Q: The target is a TEP-1 C-terminal beta-propeller domain-containing protein from Nostocales, possibly just one domain of it.

Target sequence: MALTPDGKTVIYHSYNTIKIWDLVTGTESFTLQGHSSLVEAIALTPDGKTLISASRDNTIKIWDLATRKEIATFTGESPINCCTVAPDGVTIVAGEESGRLHFLRLQGKVTDE

Starting binder: SENDLYTDKMLKQIIRFVRRKVKSGRMSREAAITFLNAVIEEYEKDGYYEHAEALKALIKEIQ

Backbone model:
């Protein structure tokens, strides 16, 4: 589960979905759908703008909370059961049930490859 | 079942999260109670009555 930095929003996973709860209005604001199996973990960037989710569907998904859109998906070989955002706000670490680790970096701009 | 184990795990996370955020002042007691009542409704709808009772006990603790 996560709380946004302004303390106004709770984010929690429920089976295949991620629910955004508005603490000011006391109502569900919206739901993020896209995972095809249980969401095991979520993590929020320190600025509260980007959400990371790890699922038994073997994927890590990156979400833009302002647009409510999935902006990236990374596929592992087994269920992803944990994830975190480093204090730098740009490094993501996620773990597969197998013990394999993923190190991902959020970039504010697409760089030339 | 896989759903029962998942729901047990989620219940523990919800209780730990709400206790911590209310104690630290990051979440008001009123906001926490409103949120917990919504989750209780979902649990009762899905037949997770013991899980709902655990959240009702948490509401009494933080009131």
């Amino acid at each position: 589960m996560a709380l946004t930095p302004d303390g106004k929003t709770v984010i929690y996973h429920s089976y295949n979905t991620i629910k955004i709860w508005d603490l000011v209005t006391g109502t569900e604001s919206f739901t993020l759908q896209g995972h095809s199996s249980l969401v095991e973990a979520i993590a929020l960037t320190p600025d509260g703008k980007t959400l990371i989710s790890a699922s038994r569907d073997n994927t890590i998904k990156i979400w833009d909370l302002a647009t409510r859109k999935e902006i990236a998906t990374f596929t592992g070989e087994s269920p992803i059961n944990c994830c975190t955002v480093a204090p730098d706000g740009v490094t993501i670490v996620a773990g597969e049930e197998s013990g394999r680790l993923h190190f991902l970096r959020l970039q504010g701009k697409v760089t030339d490859e | 079942s896989e759903n029962d184990l998942y729901t047990d795990k989620m219940l523990k996370q919800i209780i730990r999260f709400v206790r911590r955020k209310v104690k630290s002042g990051r979440m008001s007691r009123e906001a926490a109670i409103t949120f917990l009542n919504a989750v209780i409704e979902e649990y009762e709808k899905d037949g997770y009555y013991e899980h709902a009772e655990a959240l009702k006990a948490l509401i009494k603790e933080i009131q």

A: Every structure and effect here comes from prediction, with no laboratory measurement behind it.

Q: In the first round, is N3P/F17L deleterious to binding of the target?

A: Yes, it is predicted to be strongly deleterious. Binder N3 and Y6 both lay against target Y15, and both contacts go. L17 keeps target M1, L3 and V10 but no longer reaches A2. Proline may disturb the first helix, and leucine may underfill a hydrophobic patch, but the effects cannot be separated. The start remains the working design.

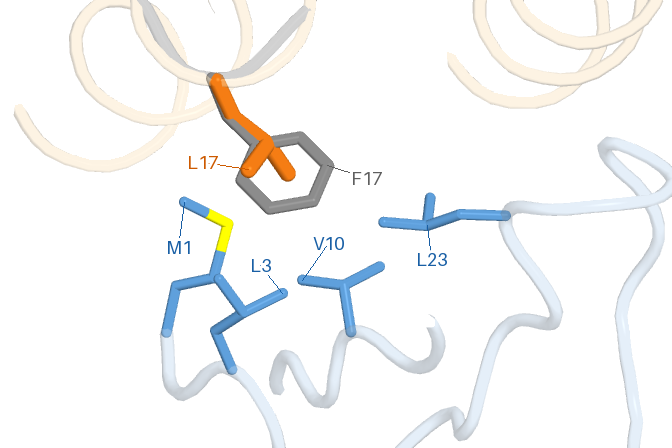
F17L near target M1, L3, V10 and L23, with the old binder laid onto the new pose (old side chain gray, new orange, target residues blue). Each close-up shows one of several predicted models, with close polar atoms joined by dashes; some don't hold up in repeat predictions, and the text doesn't count them.

Q: Which direction does affinity move with Y6F/Y48L?

A: Sharply downward in the prediction, with no reliable placement of the binder. Its Y6 nestled among target Y15, L38 and V39, hydrogen bonding to H13 and the backbone of Y15 and V39. Binder Y48 only grazed target Y15. The missing Y6 hydroxyl is therefore the likelier cause, though untested alone.

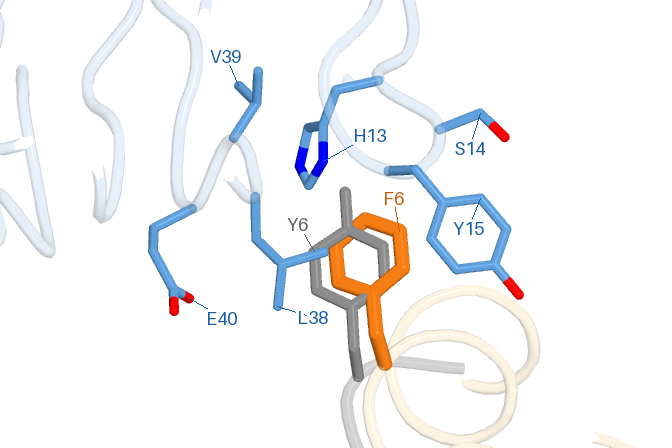
Y6F with target H13, S14, Y15, L38, V39 and E40.

Q: How would binding shift if the binder took on F17Y/F35L?

A: It is expected to weaken greatly, again without a dependable pose. Binder F17 covered target M1, A2, L3 and V10, while F35 touched M1, V10, Y12 and W21. Burying a hydroxyl or shrinking a side chain could each upset this largely hydrophobic surface.

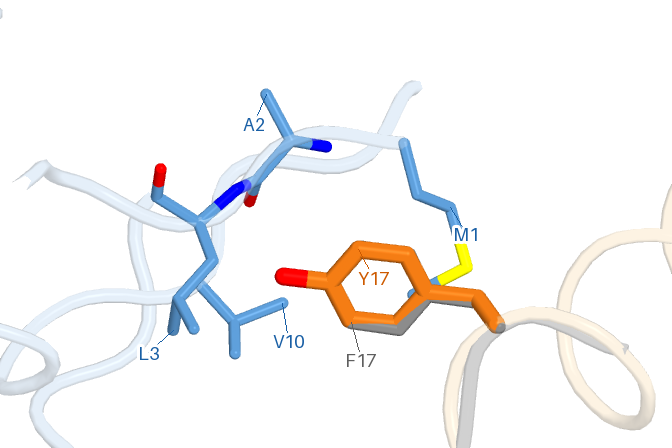
F17Y laid onto the earlier design's pose, with target M1, A2, L3 and V10.

Q: Is the binder improved by E2Y/I14W?

A: It appears not; predicted binding worsens. Binder Y2 keeps target L38 and trades a salt bridge to R56 for contact with it and hydrogen bonds to E40 and R56. W14 reaches beyond target M1 to Y12, but binder F35 loses M1 and E42 loses its salt bridge to target K19. The added bulk may displace neighbours.

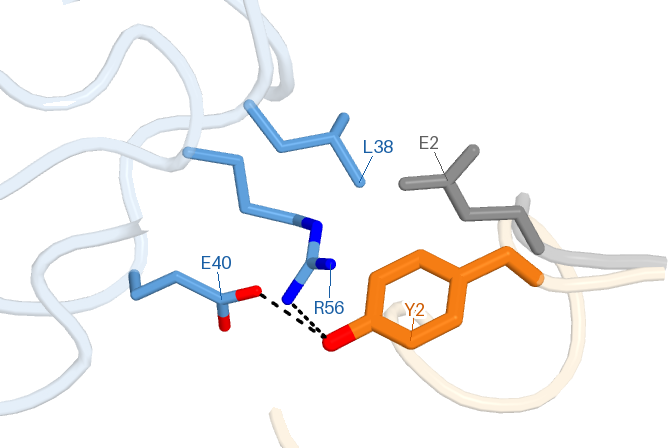
E2Y with target L38, E40 and R56.

Q: Is binding lost with I14T alone?

A: No, the model has it gaining. This first-helix position touches target M1 before and after, so the contacts do not explain why. A smaller, more polar side chain may simply fit better there. I14T enters the working design.

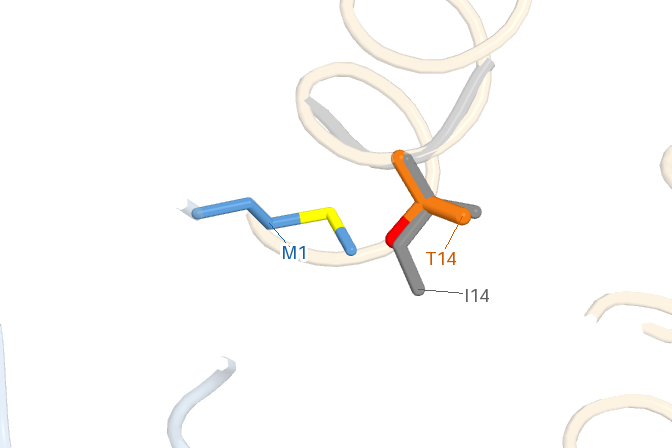
I14T beside target M1.

Q: Is E2D deleterious in the next round?

A: No, it is predicted to be neutral. Binder E2 rested against target L38 and formed a salt bridge with R56, while the shorter aspartate makes no lasting contact. Those interactions near the binder's tip therefore seem dispensable. The working design keeps E2.

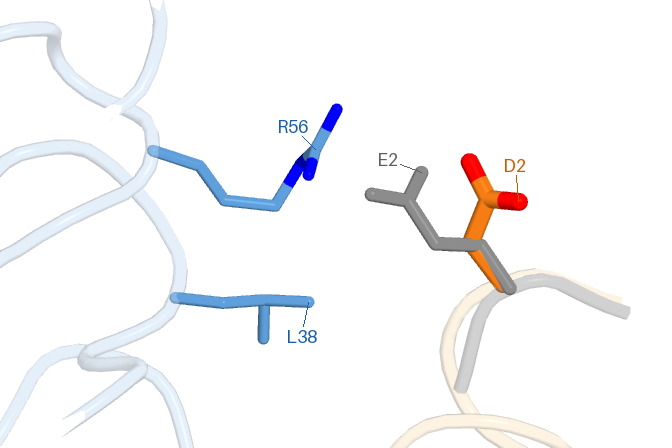
E2D with target L38 and R56.

Q: Which way does affinity move with A38G?

A: Downward, as modelled. Binder A38, in the second helix, set its methyl group against target W21, which glycine hardly reaches. Binder M27 also loses target L23. Glycine probably costs both hydrophobic contact and helix stability, and A38 stays.

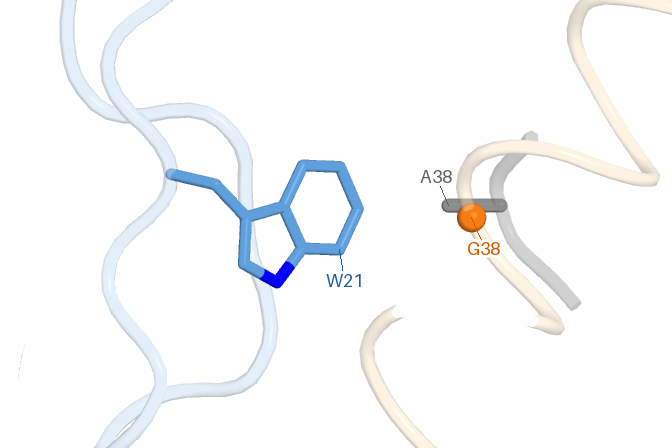
A38G beside target W21.

Q: How would binding shift with F35I/E42D?

A: It is not expected to shift appreciably. Binder I35 meets the same target M1, V10, Y12 and W21, suggesting that a ring is unnecessary. D42 retains the hydrogen bond to target Y12 and salt bridge to K19, while escaping the like charge of E28. Binder V39 gains target Y12, but T7, F17 and M27 lose target Y15, V10 and L23, respectively. Neither mutation is kept.

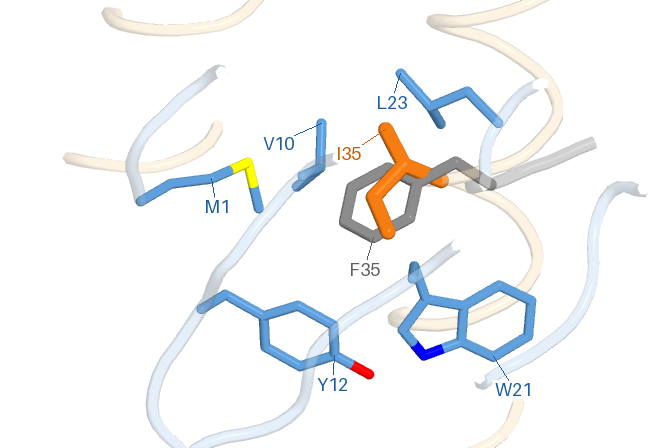
F35I with target M1, V10, Y12, W21 and L23.

Q: Is the binder improved by T7Y?

A: It appears not; computed binding is far worse. Binder T7 hydrogen bonded to target Y15, whereas tyrosine finds no stable partner. That bond also vanished in the previous round without net harm, so the ring's bulk may be the trouble, though the contacts do not establish it. T7 stays.

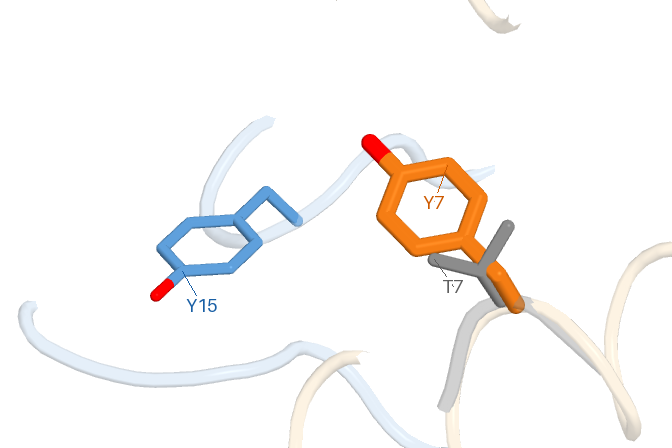
T7Y beside target Y15.

Q: Is binding lost with E2L/F35R?

A: Yes, predicted binding declines steeply, and the complex cannot be placed with confidence. Binder L2 cannot form a salt bridge with target R56, but E2D suggested that matters little. More probably, R35 fails by bringing a charge into the hydrophobic patch of target M1, V10, Y12 and W21.

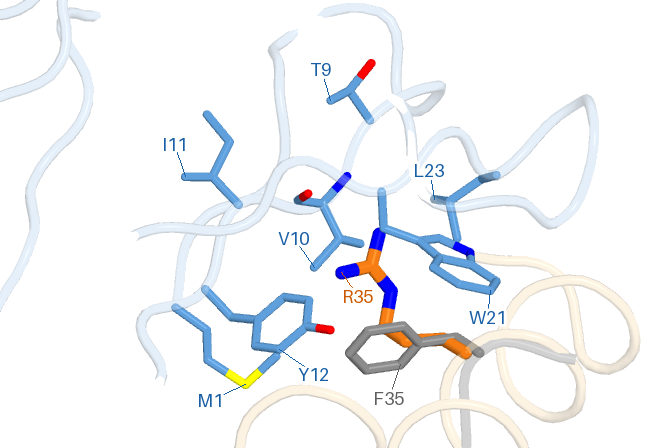
F35R laid onto the earlier design's pose, with target M1, T9, V10, I11, Y12, W21 and L23.

Q: Is A31V/F35W deleterious?

A: Yes, severely so in the prediction. Binder V31 still touches target L23, and W35 keeps all of phenylalanine's partners, so the contacts offer no explanation. Enlarging residues one helical turn apart may overfill the interface, but neither can be singled out. Both are dropped.

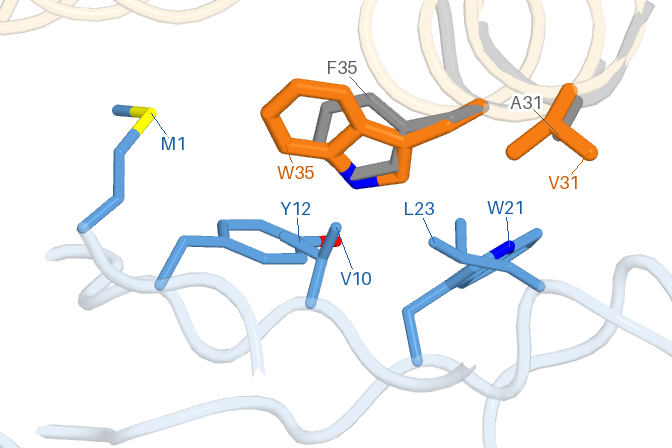
F35W and A31V with target M1, V10, Y12, W21 and L23.

Q: Which direction does affinity take with Y6H?

A: Downward, by the prediction. Binder H6 still lies against target Y15 and L38, but loses contact with V39 and the hydrogen bonds to the backbone of Y15 and V39. Histidine is probably too short to stand in for tyrosine, which stays.

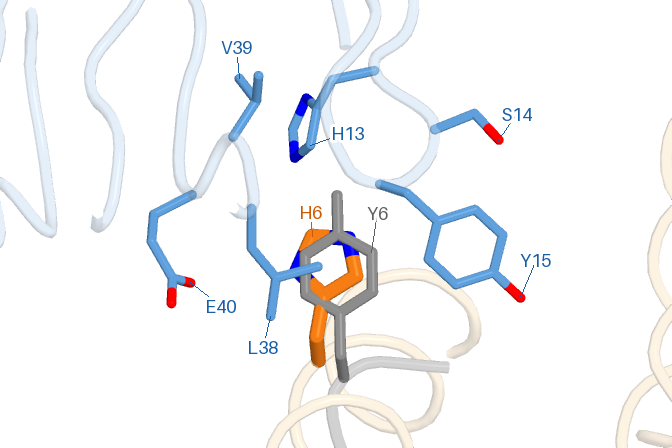
Y6H with target H13, S14, Y15, L38, V39 and E40.

Q: How would binding shift if the binder took on F35L/V39I?

A: It is predicted to strengthen. Binder L35 holds target V10 and W21 but releases M1 and Y12. One turn along, I39 reaches target Y12, where valine had no steady contact. Binder T7 loses its bond to target Y15. The pair may share this surface better, and both join the working design. Since L35 is tolerated here, F17Y becomes the likelier culprit in the third round, although the backgrounds differ.

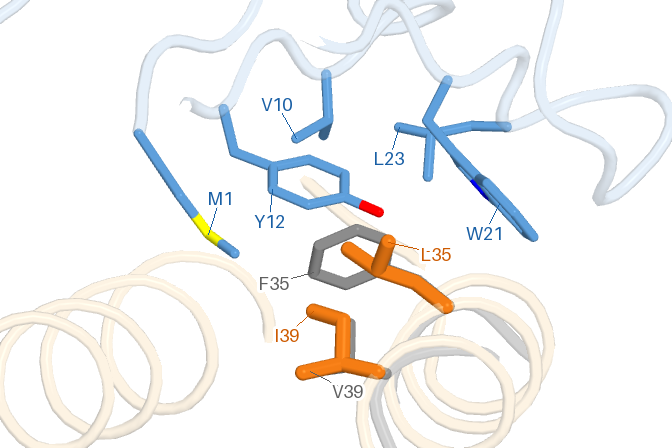
F35L and V39I with target M1, V10, Y12, W21 and L23.

Q: Is the binder improved by M27I/T34D?

A: It appears so in the model. In the binder's loop, M27 touched only target L23, while I27 spans L3 and L23. D34 sits against target G26 as threonine did, and binder L35 regains target Y12. Better hydrophobic contact from the branched isoleucine is a plausible reason, but aspartate may contribute. Both are carried forward.

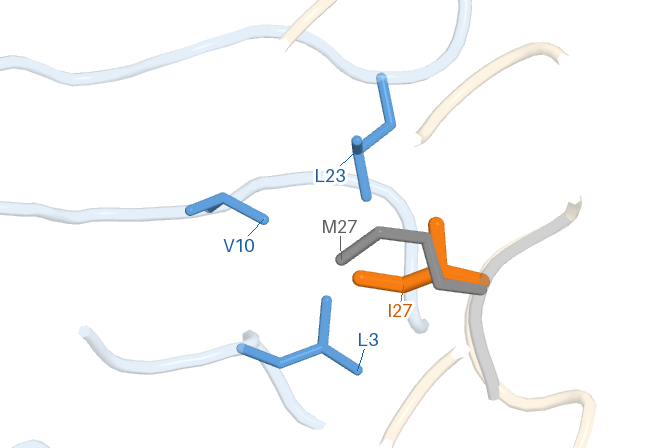
M27I with target L3, V10 and L23.

Q: Is binding lost with Y6Q/F17E?

A: Yes, it is predicted to fall drastically, leaving no trustworthy pose. Binder Q6 lacks the ring that lay among target Y15, L38 and V39, and E17 brings a charge to the nonpolar M1, A2, L3 and V10. Either could be enough, and neither is kept.

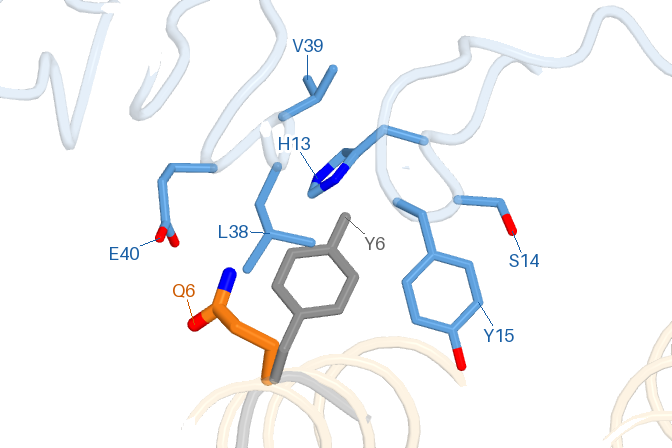
Y6Q laid onto the earlier design's pose, with target H13, S14, Y15, L38, V39 and E40.

Q: Is D46E deleterious?

A: No, it is neutral in the prediction. Binder D46, in the second helix, only brushed target Y15. The longer glutamate leans against it and adds a hydrogen bond, with no evident benefit, so D46 stays.

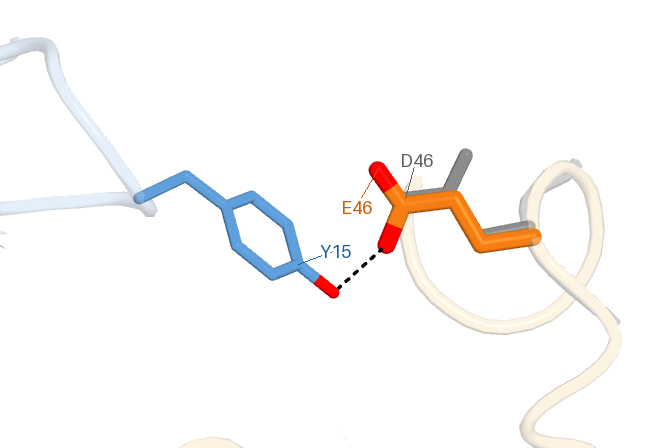
D46E beside target Y15.

Q: Which design is best overall?

A: The working design with I14T/M27I/T34D/F35L/V39I, which is predicted to bind far better than the start, with a confidently modelled interface.

Final binder: SENDLYTDKMLKQTIRFVRRKVKSGRISREAAIDLLNAIIEEYEKDGYYEHAEALKALIKEIQ

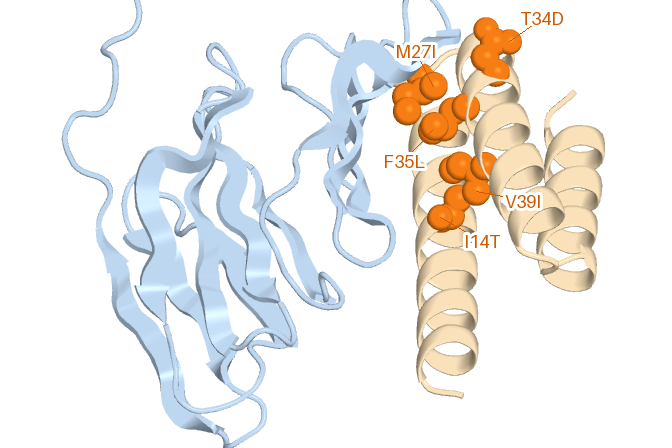
The whole final complex, with the target pale blue, the binder pale orange and side chains that differ from the start as orange spheres.

Q: What does this target want from a binder?

A: The predictions favor tyrosine at binder position 6, offering a ring to target Y15, L38 and V39 and hydrogen bonds to H13 and nearby backbone. They favor phenylalanine at 17 over target M1, A2, L3 and V10, although 17 was only changed alongside other positions.

The neighbouring hydrophobic surface seems to suit medium aliphatic side chains: binder I27 against target L3 and L23, L35 against V10, Y12 and W21, and I39 against Y12. Small residues fit around them, with binder T14 at target M1, A31 at L23 and A38 at W21. The salt bridge from binder position 2 and an extra hydrogen bond from 46 appear to matter little.

The predictions argue against histidine at binder position 6, tyrosine at 7 and glycine at 38. Less certainly, because these came in pairs, they argue against other replacements for Y6, charge at 17 or 35, and tryptophan at 14 or 35.